The surface that this nanobody covers is made of strands and adjoining loops on a DUF3224 domain-containing protein from Alteromonas. It mixes nonpolar side chains with acidic and other polar ones.

Target sequence: MKKIVGEFDVELNPVEPTFMADDDNTVNRMTISKTYKGELSASGKGEMLSVVTPVQGSAGYVAMEIIKGSVEGKTGAFVVQHSGIMGPSGEALNIPIIPNSGSGELSGIVGSMQIKVNNGKHYYELEYGLQEPD

Starting nanobody: QVQLQESGGGLVQAGGSLRLSCAASGSIVKSAINTWYRQAPGKQREWVATMMTGGRTFYASSVEGRFTLSRDNAKNTVYLQMNSLKPEDTAVYYCNLVKDLTNYWGQGTQVTVSS

Predicted complex (target, then binder):
Amino acid sequence: MKKIVGEFDVELNPVEPTFMADDDNTVNRMTISKTYKGELSASGKGEMLSVVTPVQGSAGYVAMEIIKGSVEGKTGAFVVQHSGIMGPSGEALNIPIIPNSGSGELSGIVGSMQIKVNNGKHYYELEYGLQEPD
Amino acid sequence: QVQLQESGGGLVQAGGSLRLSCAASGSIVKSAINTWYRQAPGKQREWVATMMTGGRTFYASSVEGRFTLSRDNAKNTVYLQMNSLKPEDTAVYYCNLVKDLTNYWGQGTQVTVSS
Repeated sequence: MKKIVGEFDVELNPVEPTFMADDDNTVNRMTISKTYKGELSASGKGEMLSVVTPVQGSAGYVAMEIIKGSVEGKTGAFVVQHSGIMGPSGEALNIPIIPNSGSGELSGIVGSMQIKVNNGKHYYELEYGLQEPD
Repeated sequence: QVQLQESGGGLVQAGGSLRLSCAASGSIVKSAINTWYRQAPGKQREWVATMMTGGRTFYASSVEGRFTLSRDNAKNTVYLQMNSLKPEDTAVYYCNLVKDLTNYWGQGTQVTVSS
């Protein structure tokens, strides 16, 4: 497994959700558009569905994101799934690559992503390998 | 502690206009996501419009072309201009600001559109 890091830009565009809570929870639905820079040079497109609870800082989301471009010069696409829970005790964020979602030179890609925000900038860490499925 | 105060609601005839204001007590509006929701009696709360931190605006299909979001960063205020009002727009309108996963809510302002 290799680890690459870089920056990305993200644009989140709200869309009308198909359901709402009857209580103080707030449902949000957004499209995702990302530009990854550096050793991952790619676009990301997807959607997220989130709930913000009445407790400050307590929220959760899920998303699907297709990433298309190059990883250390290898061209193709792959898909990541996001699940995130944020609360008073911190964050639990998991962004695995969906097995067998790789295409082109990224066929067999496996791994996961981490995201960090520092001084208003977004950073990624992609830990990945290229494996043959059994 | 940020507080939101909504104003500008009231009674208006169909086809008329109202401008809702949502004033924040702190310097938050420039860096927050603003969403307006509404809730009519006996109905679920519905999303009306959102302004992202960069100023881009998005609207529910039921209000697009009739409602316009704006903000005045110097006054720490966001606005919802509502034109061509219909009886179906009758609801309590709620201002929401989100910054750093923190929700700030107004108490709501009543809009009543008579036919």

Every structure and outcome here is computed, with no binding measurement behind it. Residues are numbered sequentially along each chain, without an antibody numbering scheme.

At the start, the binder's CDR2 loop lies against target residues Glu11 to Pro14, its framework Trp47 covers target Val15 to Pro17, and its CDR3 loop reaches target Gln56, Gly57 and Met86. Each step mutates the best design so far and is compared with it.

Problem: What does T102R, in the binder's CDR3, do?

Solution: The modelled interface improves. Thr102 touches only target Gln56, whereas arginine lies along Pro54, Val55 and Gln56 and hydrogen-bonds to the Pro54 backbone. Its long stem and hydrogen-donating tip probably suit this loop. Elsewhere, binder Arg56 gains a hydrogen bond to the target's Leu12 backbone, and binder Val98 settles against target Thr26 and Val52. T102R is carried forward.

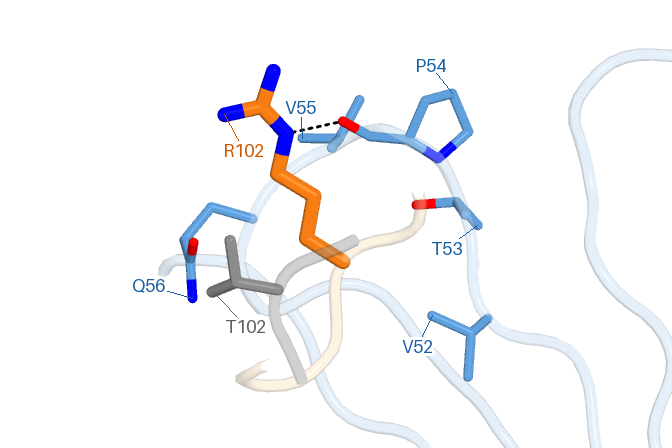
T102R beside target residues Val52 to Gln56, with the old side chain gray, the new one orange and the target's residues blue. In every panel, a dashed line is a polar contact in that particular model; only those that persist from model to model count as bonds in the text.

Problem: How does the binder respond to D100S, which removes a negative charge from CDR3?

Solution: Predicted affinity is about the same. Serine keeps the hydrogen bond that Asp100 makes to target Gln56. That bond uses the binder's backbone, which may be why the swap matters so little. Asp100 stays.

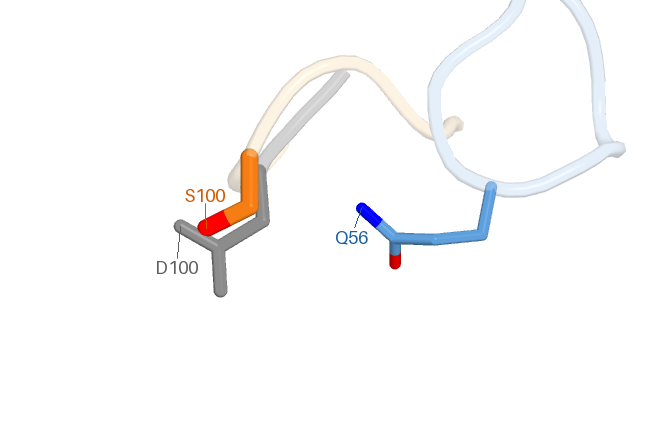
D100S next to target Gln56.

Problem: What follows from pairing D100G with R102T in CDR3?

Solution: The design is predicted to bind far worse. Gly100 has no lasting target contact, and Thr102 keeps only target Gln56. Binder Val98 loses target Val52, while binder Asn103 loses its packing against target Thr26 and its backbone bond with target Thr53. Undoing the arginine probably explains part of the drop, and a flexible glycine may loosen the loop further. Neither is kept.

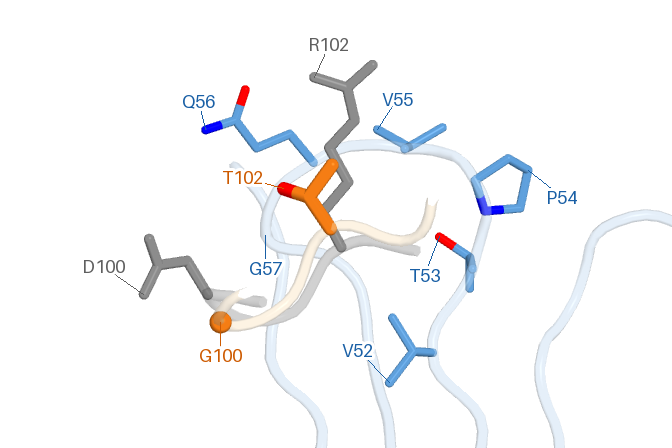
R102T and D100G with target residues Val52 to Gly57.

Problem: How do the CDR3 mutations D100L and N103H fare together?

Solution: The predicted effect is strongly negative, and the variant cannot be placed reliably on the target. The original Asn103 hydrogen-bonds to target Thr26 and to the backbone of target Asp24, Val52 and Thr53. A histidine ring may fit this network poorly, though Leu100 could also contribute. Both are dropped.

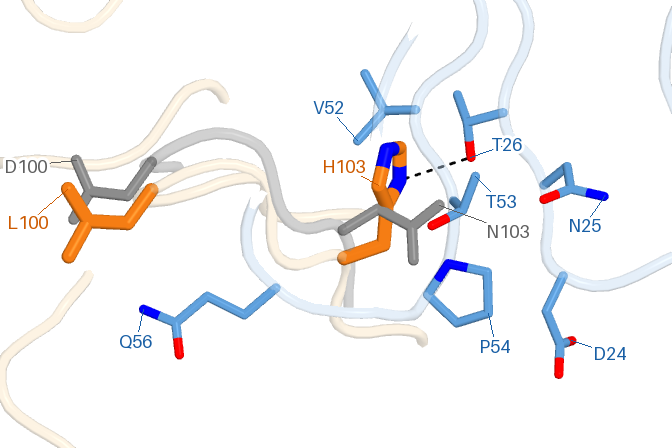
N103H and D100L near target Asp24, Thr26, Val52, Thr53 and Gln56.

Problem: What happens with I33L in CDR1 and M52W in CDR2?

Solution: Predicted affinity decreases sharply, so the pair is set aside. Beforehand, binder Ile33 grazes target Met30, and binder Met52 rests on target Pro14 and Met30. The variant's position is too uncertain to assign contacts. Rigid tryptophan may be too bulky where flexible methionine fits, but the mutations are not tested separately.

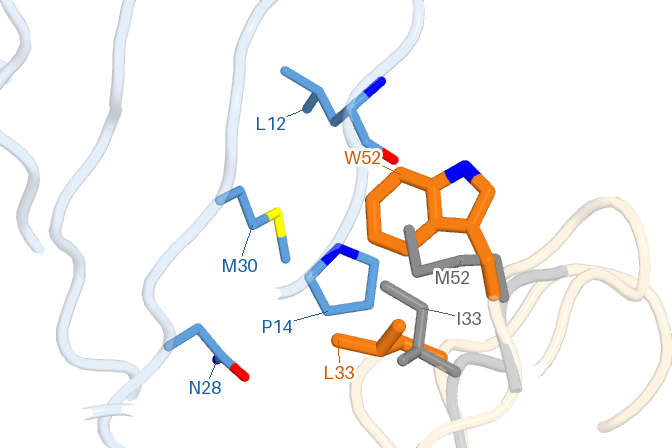
M52W and I33L among target Leu12, Pro14, Asn28 and Met30.

Problem: What is the effect of R102A, which trims a CDR3 side chain to a methyl group?

Solution: It is expected to hurt. Alanine still touches target Gln56 but gives up Pro54 and Val55, suggesting that reach matters here. Binder Val98 and Asn103 also stop packing against target Thr26, and binder Asp100 loses its bond to Gln56. Arg102 stays.

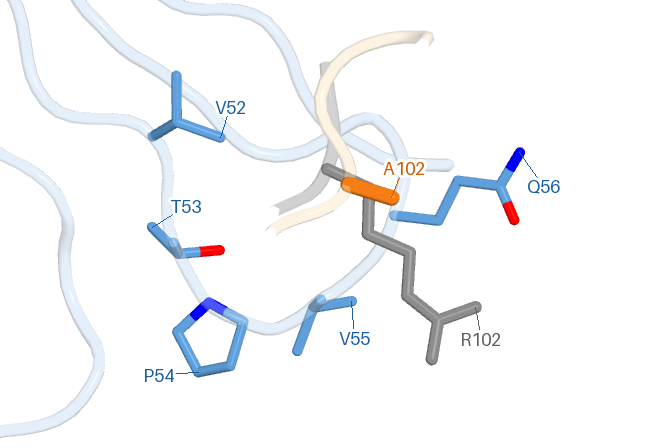
R102A beside target residues Val52 to Gln56.

Problem: How does an aromatic ring at the same position, R102Y, compare?

Solution: The modelled interface deteriorates. Tyrosine contacts only target Gln56, so size alone seems unable to replace arginine. Binder Gln44 gains a hydrogen bond to target Asp22, but binder Arg56 loses its bond to target Leu12, and binder Asn96 and Val98 lose their contacts with target Thr26. Arginine is retained.

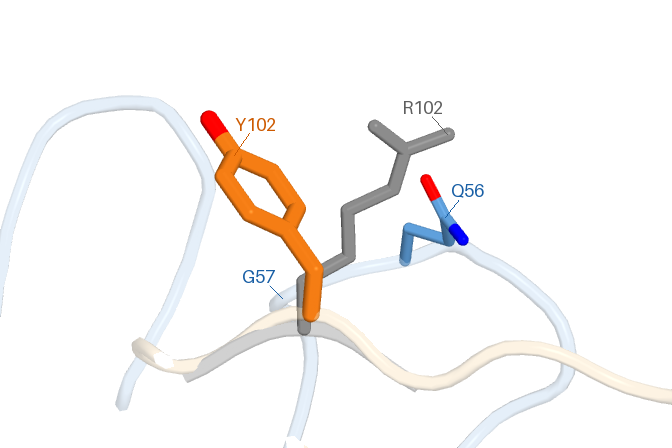
R102Y near target Gln56 and Gly57, with the old binder laid onto the new pose.

Problem: What do R56K in CDR2 and R102V in CDR3 do together?

Solution: The pair is predicted to bind much worse and is discarded. Lys56 keeps the salt bridge to target Glu11 but lacks arginine's hydrogen bonds to Leu12 and Asn13. Val102 reaches only target Gln56. Binder Asn96 and Val98 also let go of target Thr26, and binder Asp100 loses its bond to Gln56. Losing Arg102 is a likely contributor, but this step cannot apportion the cost.

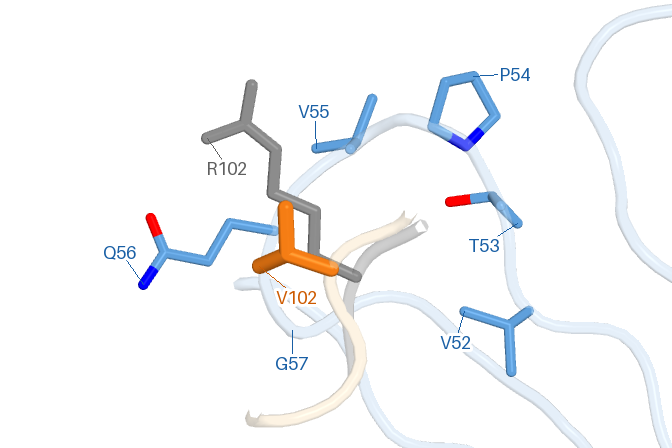
R102V with target residues Val52 to Gly57.

Problem: What results from V98S with N103D in CDR3?

Solution: Predicted affinity falls steeply, and no dependable binding arrangement emerges. Serine offers less nonpolar surface than Val98, which sits against target Thr26 and Val52. Aspartate lacks the side-chain hydrogen donor of Asn103 and would bring negative charge near the target's acidic Asp22 to Asp24 stretch. Either change could be responsible, and neither is adopted.

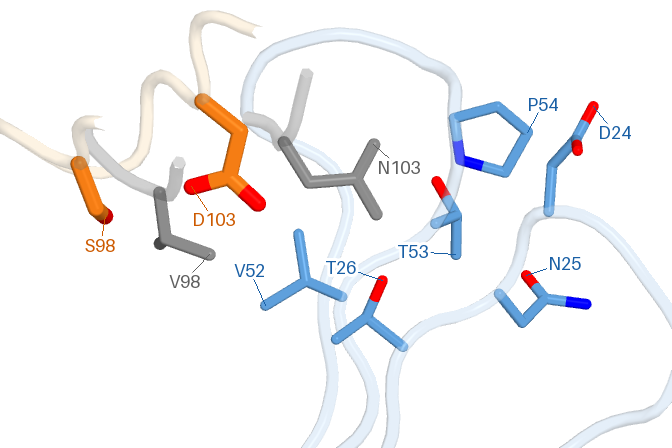
N103D and V98S near target Asp24 to Thr26 and Val52 to Pro54.

Problem: Does D100N, an acid-to-amide swap in CDR3, change the prediction?

Solution: The predicted effect is roughly neutral. Like serine, asparagine preserves the backbone hydrogen bond to target Gln56, so the charge appears dispensable. The best design so far keeps Asp100.

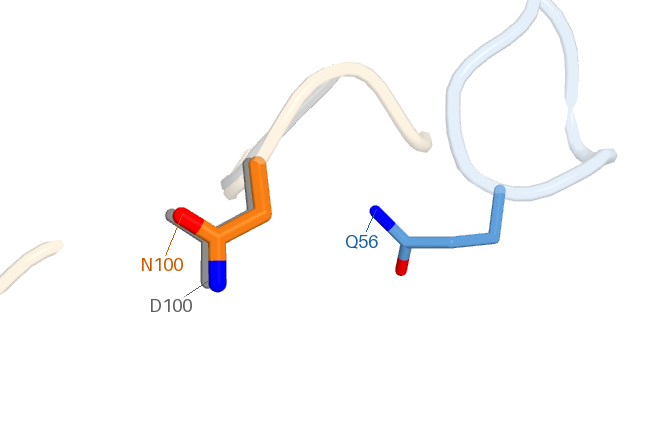
D100N next to target Gln56.

Problem: How does the design fare with N96F and D100T in CDR3?

Solution: These mutations are expected to hurt greatly and are left behind. Asn96 hydrogen-bonds to target Thr26, which a phenylalanine side chain cannot do, and branched threonine might alter the backbone at binder position 100. Both ideas are tentative, because the variant's placement is unreliable.

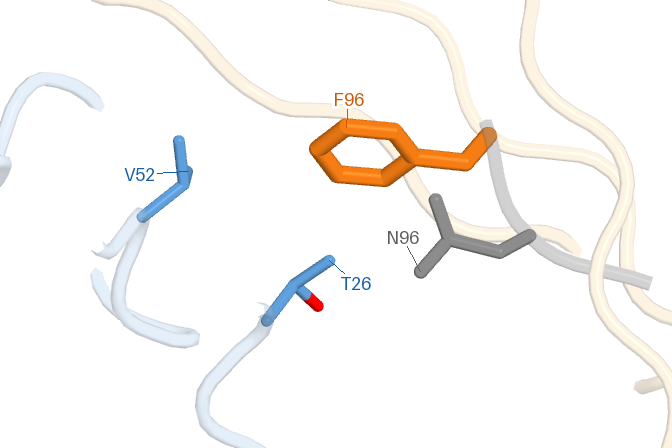
N96F beside target Thr26 and Val52.

Problem: What comes of shortening two CDR3 residues with V98A and R102G?

Solution: The variant is predicted to bind far worse, with no trustworthy model of the complex. The mutations cut back the side chains that cover target Thr26, Val52 and Pro54 to Gln56. Lost packing and a floppier loop are plausible causes. Val98 and Arg102 remain.

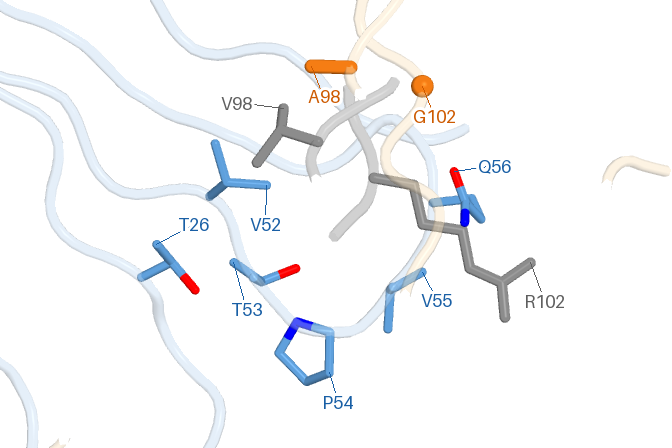
R102G and V98A with target Thr26 and Val52 to Gln56.

Problem: What is the outcome of R56M in CDR2 with N103Y in CDR3?

Solution: The predicted effect is large and negative, and the new contacts cannot be read with confidence. Methionine cannot form Arg56's salt bridge to target Glu11, while tyrosine may be too large for Asn103's place by target Thr26 and Thr53. Their shares are unknown, and both are rejected.

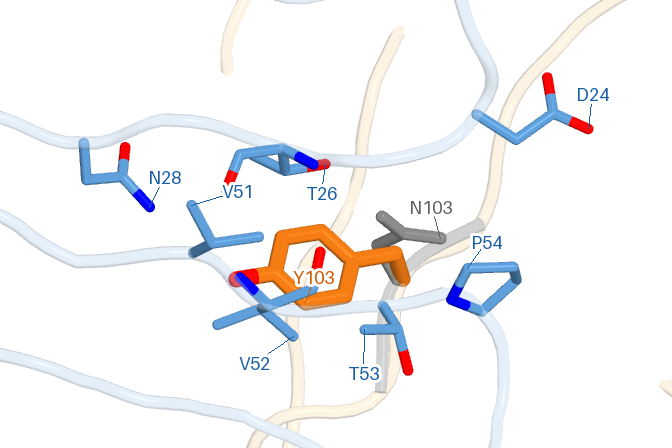
N103Y near target Asp24, Thr26 and Val52 to Pro54, with the variant laid onto the earlier design's pose.

Problem: How do the neighbouring CDR3 mutations L101I and R102S perform?

Solution: Predicted affinity decreases. Ile101 reproduces leucine's backbone bond to target Gly57 and its packing against Gly57 and Met86. Ser102 hydrogen-bonds to target Gln56 but leaves Pro54 and Val55. Binder Val98 and Asp100 lose their contacts, although binder Gln44 gains a bond to the target's Met20 backbone. The pattern points to serine without clearing isoleucine, and neither is kept.

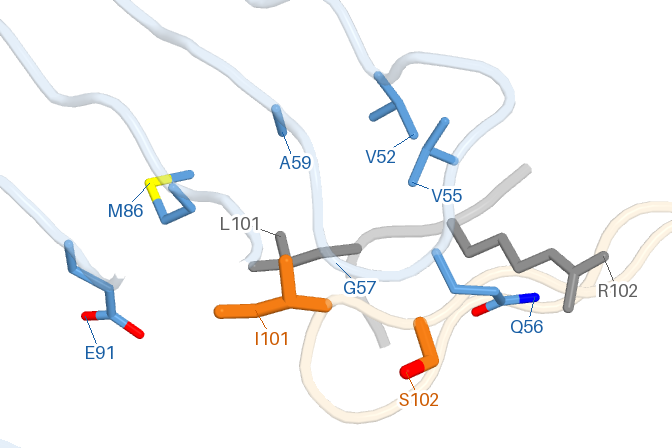
L101I and R102S near target Val55, Gln56, Gly57 and Met86.

Problem: What happens when S31L in CDR1 accompanies R56K in CDR2?

Solution: The design is predicted to bind better, and both mutations are carried forward. Neither serine nor leucine at binder position 31 touches the target consistently. Lys56 holds the salt bridge to target Glu11 while giving up arginine's packing there and its hydrogen bonds to Leu12 and Asn13. Those bonds therefore seem optional, but the contacts do not explain the gain.

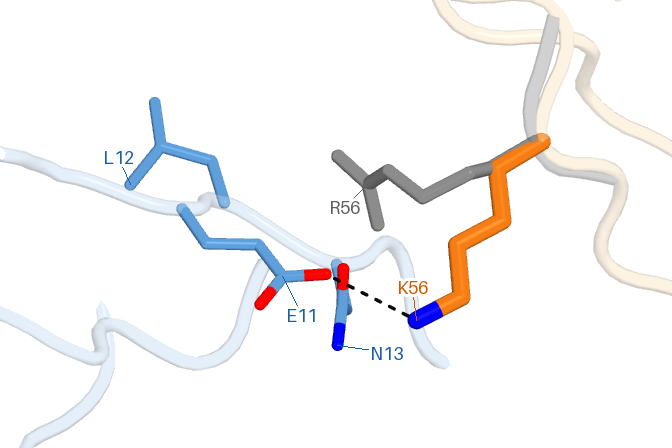
R56K beside target Glu11, Leu12 and Asn13.

Problem: What is the effect of I33M in CDR1 with T53P in CDR2?

Solution: The modelled interface improves, and both join the best design so far. Where Ile33 only brushes target Met30, the longer Met33 packs against it, a plausible nonpolar gain. Binder position 53 makes no steady contact before or after, though proline might stiffen CDR2. Neither mutation can be credited alone.

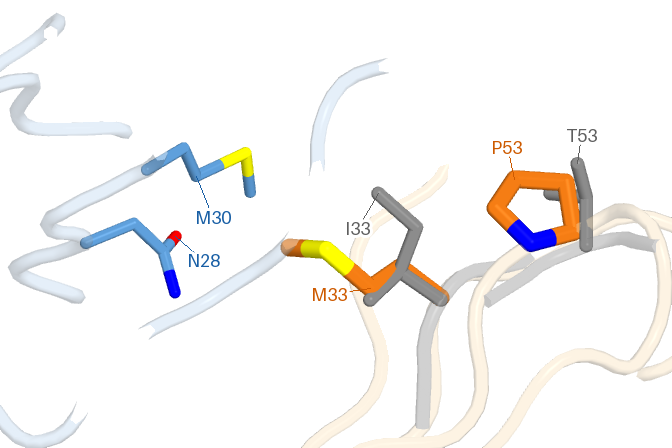
I33M and T53P with target Asn28 and Met30.

Problem: What do G54N in CDR2 and V98I in CDR3 bring?

Solution: Predicted affinity is essentially unchanged. Binder position 54 forms no persistent contact as either residue, and Ile98 covers target Thr26 and Val52 as valine does. The pair is not adopted.

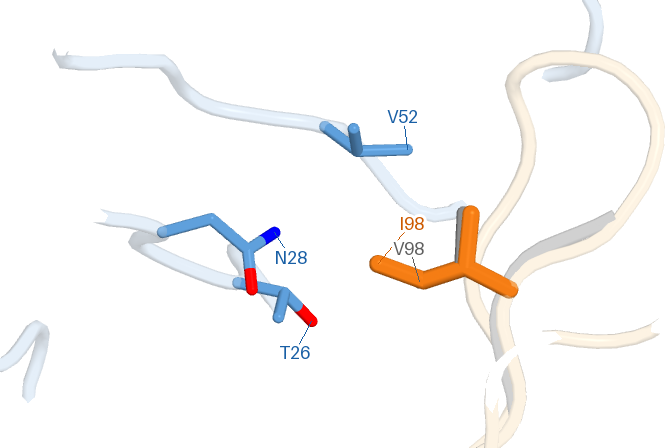
V98I against target Thr26, Asn28 and Val52.

Problem: What if V98I is instead paired with T57A in CDR2?

Solution: The modelled interface holds about level. Neither Thr57 nor Ala57 engages the target steadily, and isoleucine's extra carbon again finds no partner beyond target Thr26 and Val52. The best design so far stands.

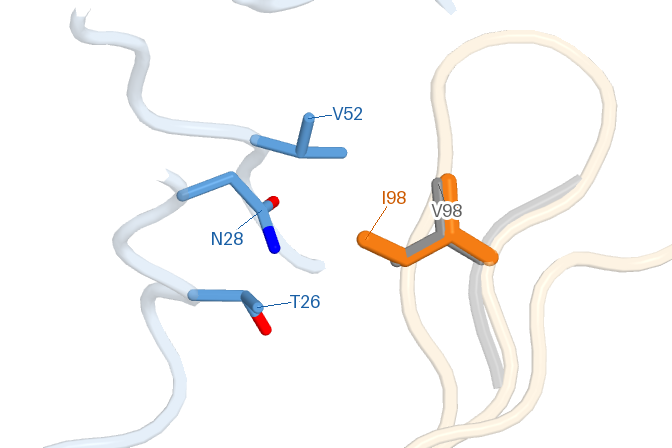
V98I in this pairing, with target Thr26, Asn28 and Val52.

The best design overall carries S31L, I33M, T53P, R56K and T102R. It is predicted to bind far better than the start, and its interface is modelled with confidence.

Final nanobody: QVQLQESGGGLVQAGGSLRLSCAASGSIVKLAMNTWYRQAPGKQREWVATMMPGGKTFYASSVEGRFTLSRDNAKNTVYLQMNSLKPEDTAVYYCNLVKDLRNYWGQGTQVTVSS

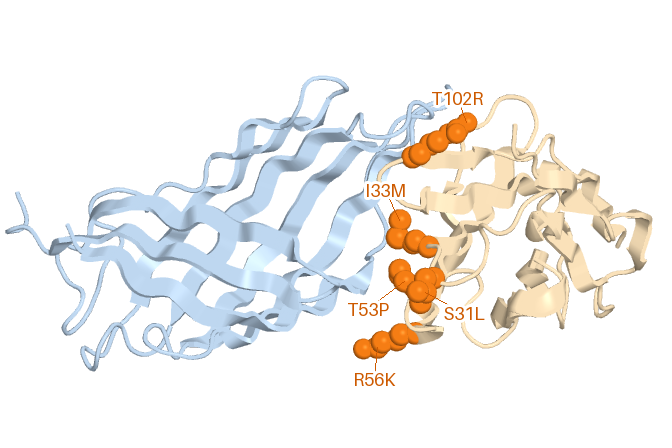
The whole final complex, with the target pale blue, the binder pale orange and side chains that differ from the start as orange spheres.

Against this target, the predictions favor a CDR3 that hydrogen-bonds to exposed backbone. Binder Arg102, stretched along target Pro54 to Gln56, has the clearest support, since threonine, alanine and tyrosine each fare worse. Paired mutations suggest keeping small amides at binder Asn96 and Asn103 and a branched nonpolar residue at 98, all around target Thr26. Binder Leu101 covers target Gly57 and Met86, while binder position 100 accepts aspartate, serine or asparagine.

Outside CDR3, the favored binder has a positive charge at 56 facing target Glu11, and methionines at 33 and 52 against target Met30. Its Tyr37, Arg45, Trp47, Thr50, Phe58 and Trp105 also make contacts but are untested. The predictions disfavor replacing Arg102 and, with the caution due to paired changes, rings at binder positions 52, 96 or 103, an acid at 103, a smaller residue at 98 and glycine at 100.